Researcher: The target is a plasmid stabilization system protein from Euryarchaeota: MRYRILLDTHALRDFQDIPEPYHTSIKEKFERLKEGFLPDLDIRKLKGFKNTYRLRVGDYRIIFELNPDYEIIVIGIRPRKTAYR

The starting nanobody, numbered sequentially, is: EVQLVESGGGLVQAGDSLRLSCTASGRTFSNPQAAWFRQAPGKEREFVSVIARVMGFTDYADSVRGRFSISADSAKNTVYLQMNSLKPEDTAVYYCAVSSILAYNSYEDPKYYDHWGQGTQVTVSS

Predicted starting complex, target first:
Amino acid sequence: MRYRILLDTHALRDFQDIPEPYHTSIKEKFERLKEGFLPDLDIRKLKGFKNTYRLRVGDYRIIFELNPDYEIIVIGIRPRKTAYR
Amino acid sequence: EVQLVESGGGLVQAGDSLRLSCTASGRTFSNPQAAWFRQAPGKEREFVSVIARVMGFTDYADSVRGRFSISADSAKNTVYLQMNSLKPEDTAVYYCAVSSILAYNSYEDPKYYDHWGQGTQVTVSS
Repeated sequence: MRYRILLDTHALRDFQDIPEPYHTSIKEKFERLKEGFLPDLDIRKLKGFKNTYRLRVGDYRIIFELNPDYEIIVIGIRPRKTAYR
Repeated sequence: EVQLVESGGGLVQAGDSLRLSCTASGRTFSNPQAAWFRQAPGKEREFVSVIARVMGFTDYADSVRGRFSISADSAKNTVYLQMNSLKPEDTAVYYCAVSSILAYNSYEDPKYYDHWGQGTQVTVSS
């Protein structure tokens, strides 16, 4: 069963701020996410958040919510290491 | 608050070309996904083409691939559909639509578009 991948406005702004060489690998992960939570995807559920997960892609992580009816909403694409708290 | 106005429709003969324009008025047009749909009399609205500049891609319905070309001019808040080699079966009202979200693999579904134009008629005679 295929998932519908949606990107909200925050995720789109994050994507635009990412250097171009990383765009291909991030899009490749979107392609993989369409097939679901595949074993080779580095996905982890974020505790304290409702149906929220992160998927690591190189120096970035894709933050997404899993909604009913096979819908994945990407809400952020952030660096793995944040300089501040 | 975004208003979309289509233009460029008309009556042409098979084989002719037309260029449709869709201009956003009111607020600045910054939507990441814009598309063209069309609806012939008695038929459901169908996907024609999409452009998502943020993600660097375009796509087309199989029925128009190779004949139609979508493009955008952000400075003019305008999306274009160049329609070449028109056929009678291209006769329809053409609608532009935009979305503030991006439907990465479901952009053919009208439900993911927030704003719609009122349409422009394209009639292709044989």

Modeller: All structures and binding outcomes here are computer predictions, not measurements.

Researcher: What does L102V do?

Modeller: Predicted affinity rises, making this the running best. In CDR3, valine keeps leucine's backbone hydrogen bond with target L7 and its contact with target L12, but stops packing against L7. Binder M55 replaces V54 against L12. Valine's preference for an extended backbone may suit this strand pairing.

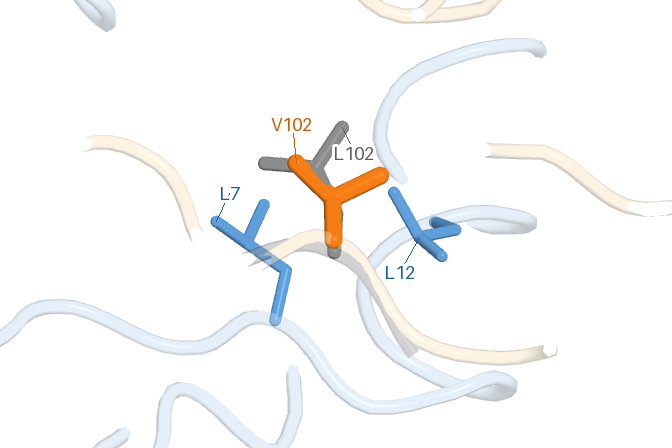
L102V beside target L7 and L12, with the old side chain gray, the new orange and target residues blue. Only one of the repeated predictions is pictured each time, with dashes for its possible hydrogen bonds; some don't hold up in repeat predictions, and the text doesn't count them.

Researcher: And V54I+I101P+Y112E?

Modeller: It is predicted to bind far worse, and no reliable pose emerges. Proline could distort the backbone beside binder V102, while glutamate removes the tyrosine that lay against target R4 and L6. Neither effect is isolated.

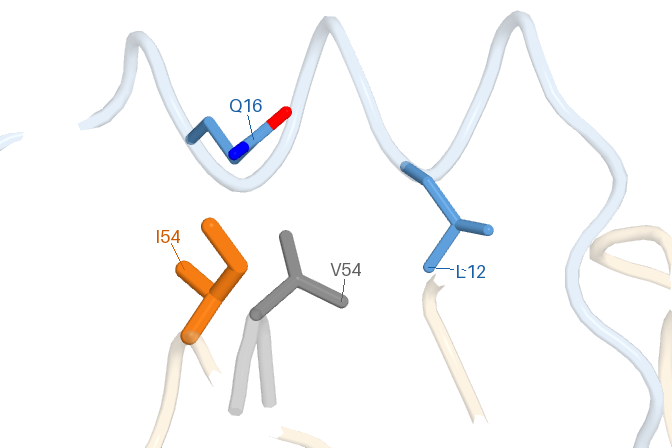
V54I near target L12 and Q16, overlaid on the earlier pose.

Researcher: What about V54I alone?

Modeller: That is predicted to be harmless, but brings no gain, so valine stays. Both side chains touch target Q16 from CDR2. The previous loss therefore probably involves the other substitutions.

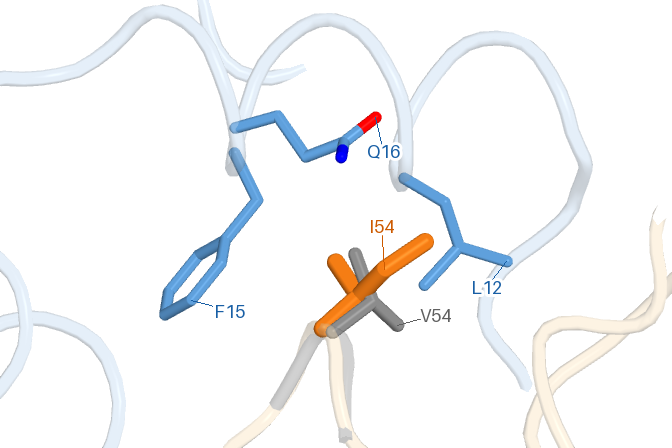
V54I with target L12, F15 and Q16.

Researcher: How does Y104V+S106T+Y112N fare?

Modeller: Predicted affinity falls sharply. Valine still holds target I5 but loses tyrosine's contacts with target F30 and E31. Threonine meets target R4 as serine did, while asparagine only grazes R4 and L6. Losing both rings plausibly leaves too little hydrophobic surface covered.

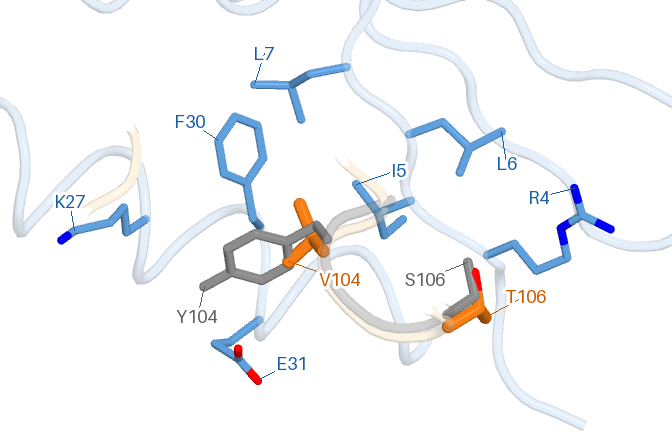
Y104V and S106T near target R4, I5, F30 and E31.

Researcher: What happens with D109E?

Modeller: The calculation is indifferent, and aspartate stays. It has no lasting target contact, and the longer glutamate only brushes target R4, apparently too little for the opposite charges to matter.

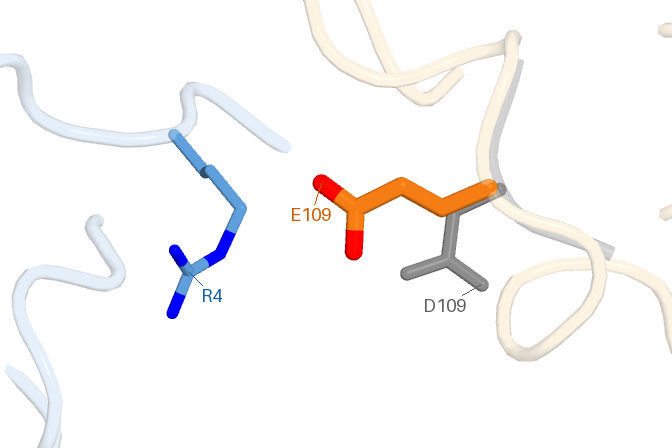
D109E near target R4.

Researcher: And V54M+A103N+N105L?

Modeller: This mutant is strongly disfavored and has no dependable pose. Binder N105 hydrogen-bonds to the backbone of target Y3 and I5, which leucine's side chain cannot do. That is a plausible cause, though the other substitutions may contribute.

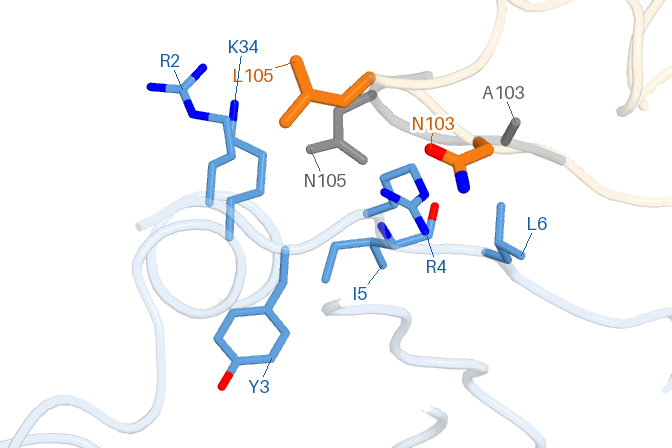
N105L and A103N near target Y3, I5 and K34, overlaid on the earlier pose.

Researcher: What about S100T+V102W+N105A?

Modeller: It is expected to hurt badly, again leaving the pose uncertain. Alanine also removes the amide at binder 105, and tryptophan may be too bulky where valine meets target L7 and L12.

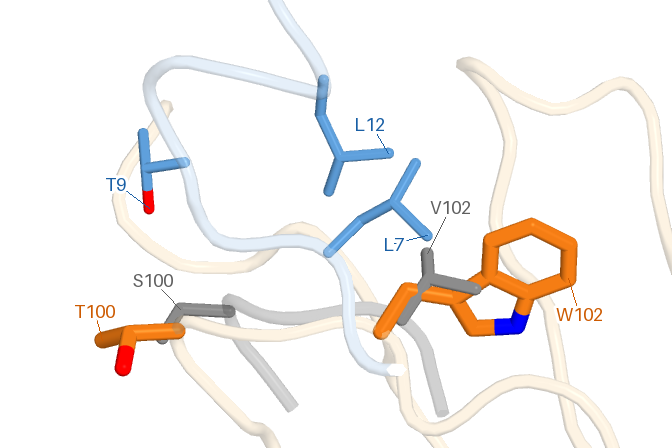
V102W and S100T with target L7, T9 and L12.

Researcher: How about V54I+M55L+Y104F?

Modeller: Predicted binding is about level, so the running best stands. Isoleucine adds contact with target L12, while leucine keeps target L7 and F15 but loses L12 and F30. Phenylalanine packs like tyrosine without the hydrogen bond to target E31, suggesting the hydroxyl is dispensable.

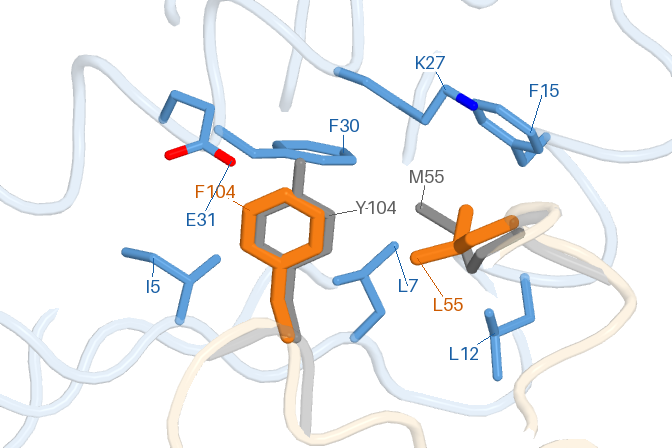
Y104F and M55L with target I5, F15, F30 and E31.

Researcher: What does Y104L do alone?

Modeller: It is predicted to be harmless, though not enough to be kept. Leucine retains target I5 and F30, gives up E31, and gains L7 and a backbone hydrogen bond to K34. This hydrophobic patch apparently needs no ring.

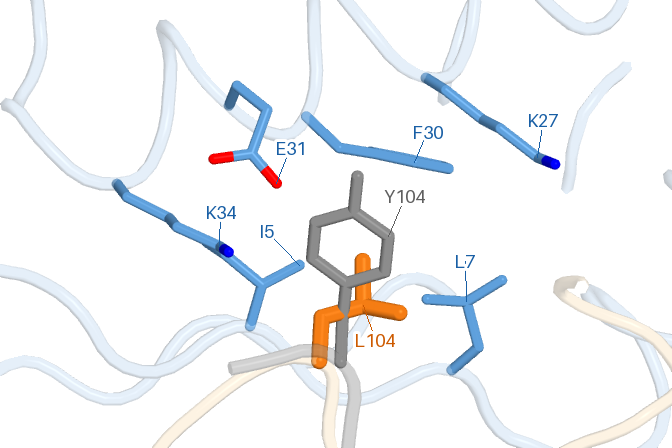
Y104L with target I5, L7, F30 and K34.

Researcher: And S100E+V102I+Y104F?

Modeller: Predicted affinity drops steeply, and the contacts don't explain why. Glutamate, like serine, only skims target T9 and L12, isoleucine adds packing against target L7, and phenylalanine was tolerated earlier. Suspicion falls on the first two substitutions.

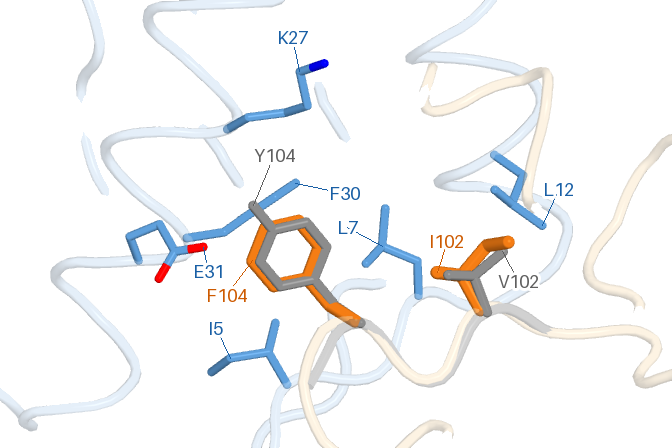
Y104F and V102I with target I5, L7, L12 and F30.

Researcher: What about P32N+V54I+Y104L?

Modeller: This is predicted to bind better and becomes the running best. In CDR1, asparagine touches target L12 as proline did. Isoleucine adds L12 contact, and leucine again spans target I5, L7 and F30. Those two were neutral individually, so the gain may come from P32N or from the combination.

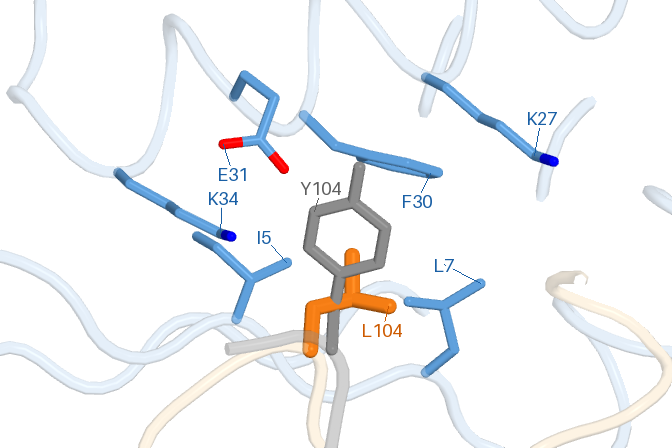
Y104L among target I5, L7, F30 and K34.

Researcher: How does I101V+V102M+A103F compare?

Modeller: The calculation strongly disfavors it. Valine loses isoleucine's packing against target D8, methionine keeps the contacts at 102, and phenylalanine reaches target R4 and L6, where alanine made little contact. Binder M55 loses target L7 and L12, so the added bulk may disturb the neighboring loop's fit.

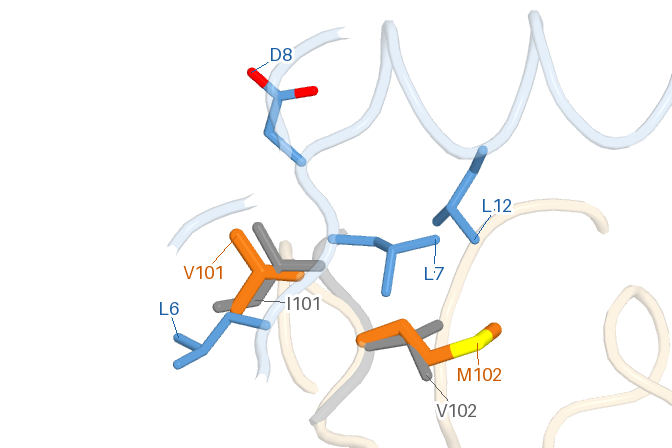
V102M and I101V with target L6, L7, D8 and L12.

Researcher: And G56P+S100N+L104V?

Modeller: It is expected to hurt. Valine keeps target I5 but loses L7, F30 and K34, again looking too short. Positions 56 and 100 still make little contact, but binder M55 loses target L12 and its backbone hydrogen bond to K27, perhaps because the adjacent proline constrains it.

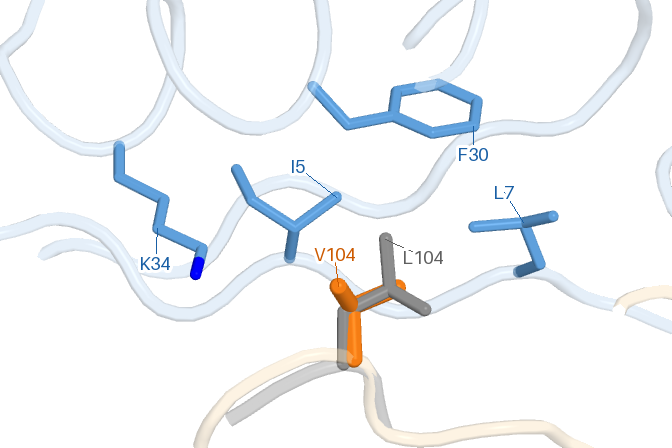
L104V with target I5, L7, F30 and K34.

Researcher: What about L104Y+S106D+Y112E?

Modeller: Predicted binding is much weaker, although both acids form salt bridges with target R4. Tyrosine at 104 regains the hydrogen bond to target E31 and served well before. Exposed charge pairs may be a poor exchange for binder Y112's packing against target R4 and L6.

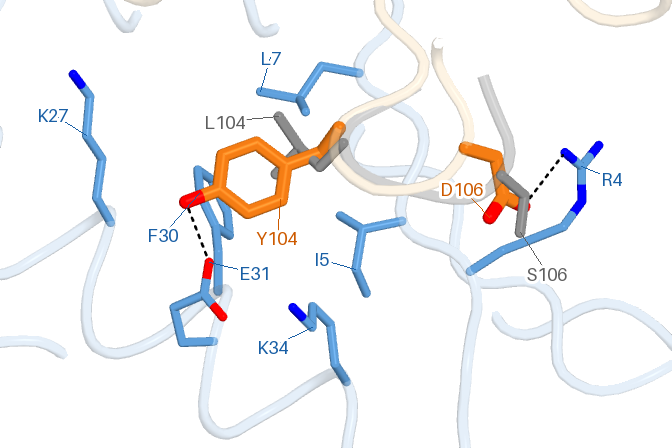
L104Y and S106D near target R4, I5, F30 and E31.

Researcher: What does S100Y do?

Modeller: Predicted affinity hardly moves, so serine stays. Even this large ring only grazes target T9 and L12, suggesting the position lies at the rim.

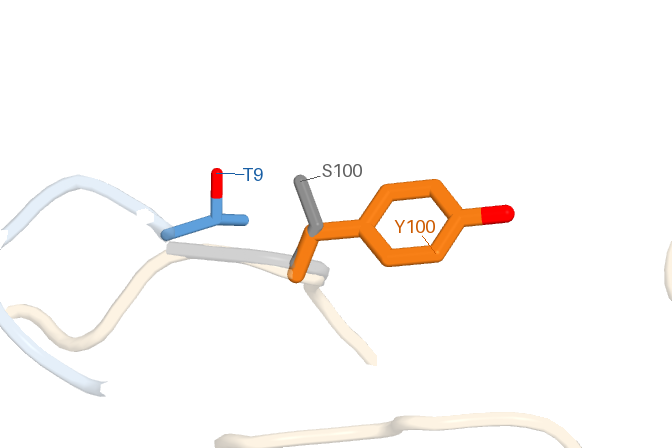
S100Y near target T9.

Researcher: And the reversion I54V?

Modeller: It is predicted to be harmless, with no gain to displace isoleucine. Valine now touches both target L12 and Q16 too, so the extra carbon seems to add little.

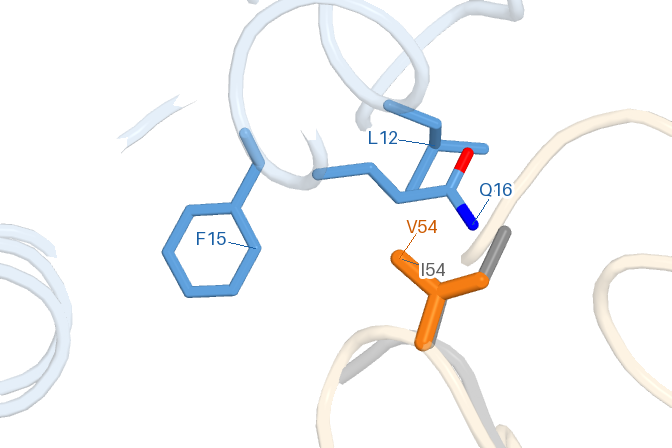
I54V with target L12, F15 and Q16.

Researcher: How about N32K+I54L+S100R?

Modeller: The calculation has no clear preference, and the running best stands. Lysine keeps the contact with target L12, leucine adds target F15, and arginine stays peripheral. Position 32 apparently does not need asparagine specifically.

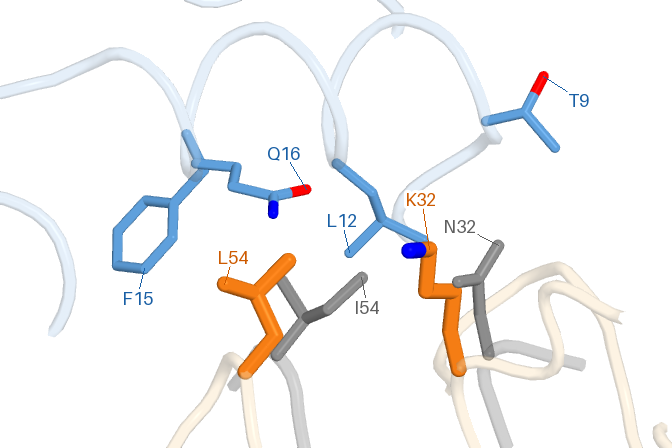
I54L and N32K with target L12, F15 and Q16.

Researcher: And M55L+I101R+S106G?

Modeller: Predicted binding is about unchanged, so these are not kept. Leucine holds target L7, L12 and F15 but loses methionine's packing against K27 and F30. Arginine touches target D8 as isoleucine did. Both position 106 and binder Y112 lose target R4, suggesting those contacts are expendable.

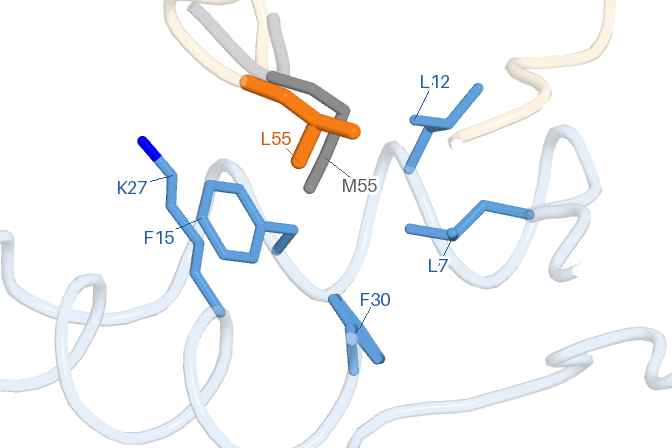
M55L with target L7, L12, F15, K27 and F30.

Researcher: Which design comes out best overall?

Modeller: The one carrying P32N+V54I+L102V+Y104L, which is predicted to bind better than the start: EVQLVESGGGLVQAGDSLRLSCTASGRTFSNNQAAWFRQAPGKEREFVSVIARIMGFTDYADSVRGRFSISADSAKNTVYLQMNSLKPEDTAVYYCAVSSIVALNSYEDPKYYDHWGQGTQVTVSS

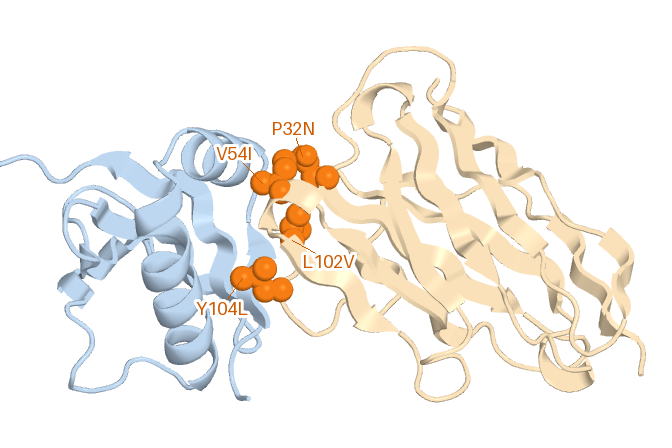
The final complex, with the target pale blue, the binder pale orange and substituted side chains as orange spheres.

Researcher: What does this target want from a binder?

Modeller: The predictions favor a CDR3 that pairs its backbone with the target's strand, binder 102 against L7 and 104 against I5. Valine is favored at 102. Position 104 suits leucine, phenylalanine or tyrosine, each large enough to reach target F30. In CDR2, methionine or leucine at 55 covers target L7 and F15, with valine, isoleucine or leucine at 54 against Q16.

They also favor keeping binder N105, whose amide bonds to the target's backbone, and Y112, which covers target L6. Every mutant replacing either is predicted to bind far worse, though each carries other substitutions. With the same caveat, the calculation disfavors bulk at 102 and 103, valine at 104, proline at 56 or 101, and trading the ring at 112 for a salt bridge with target R4.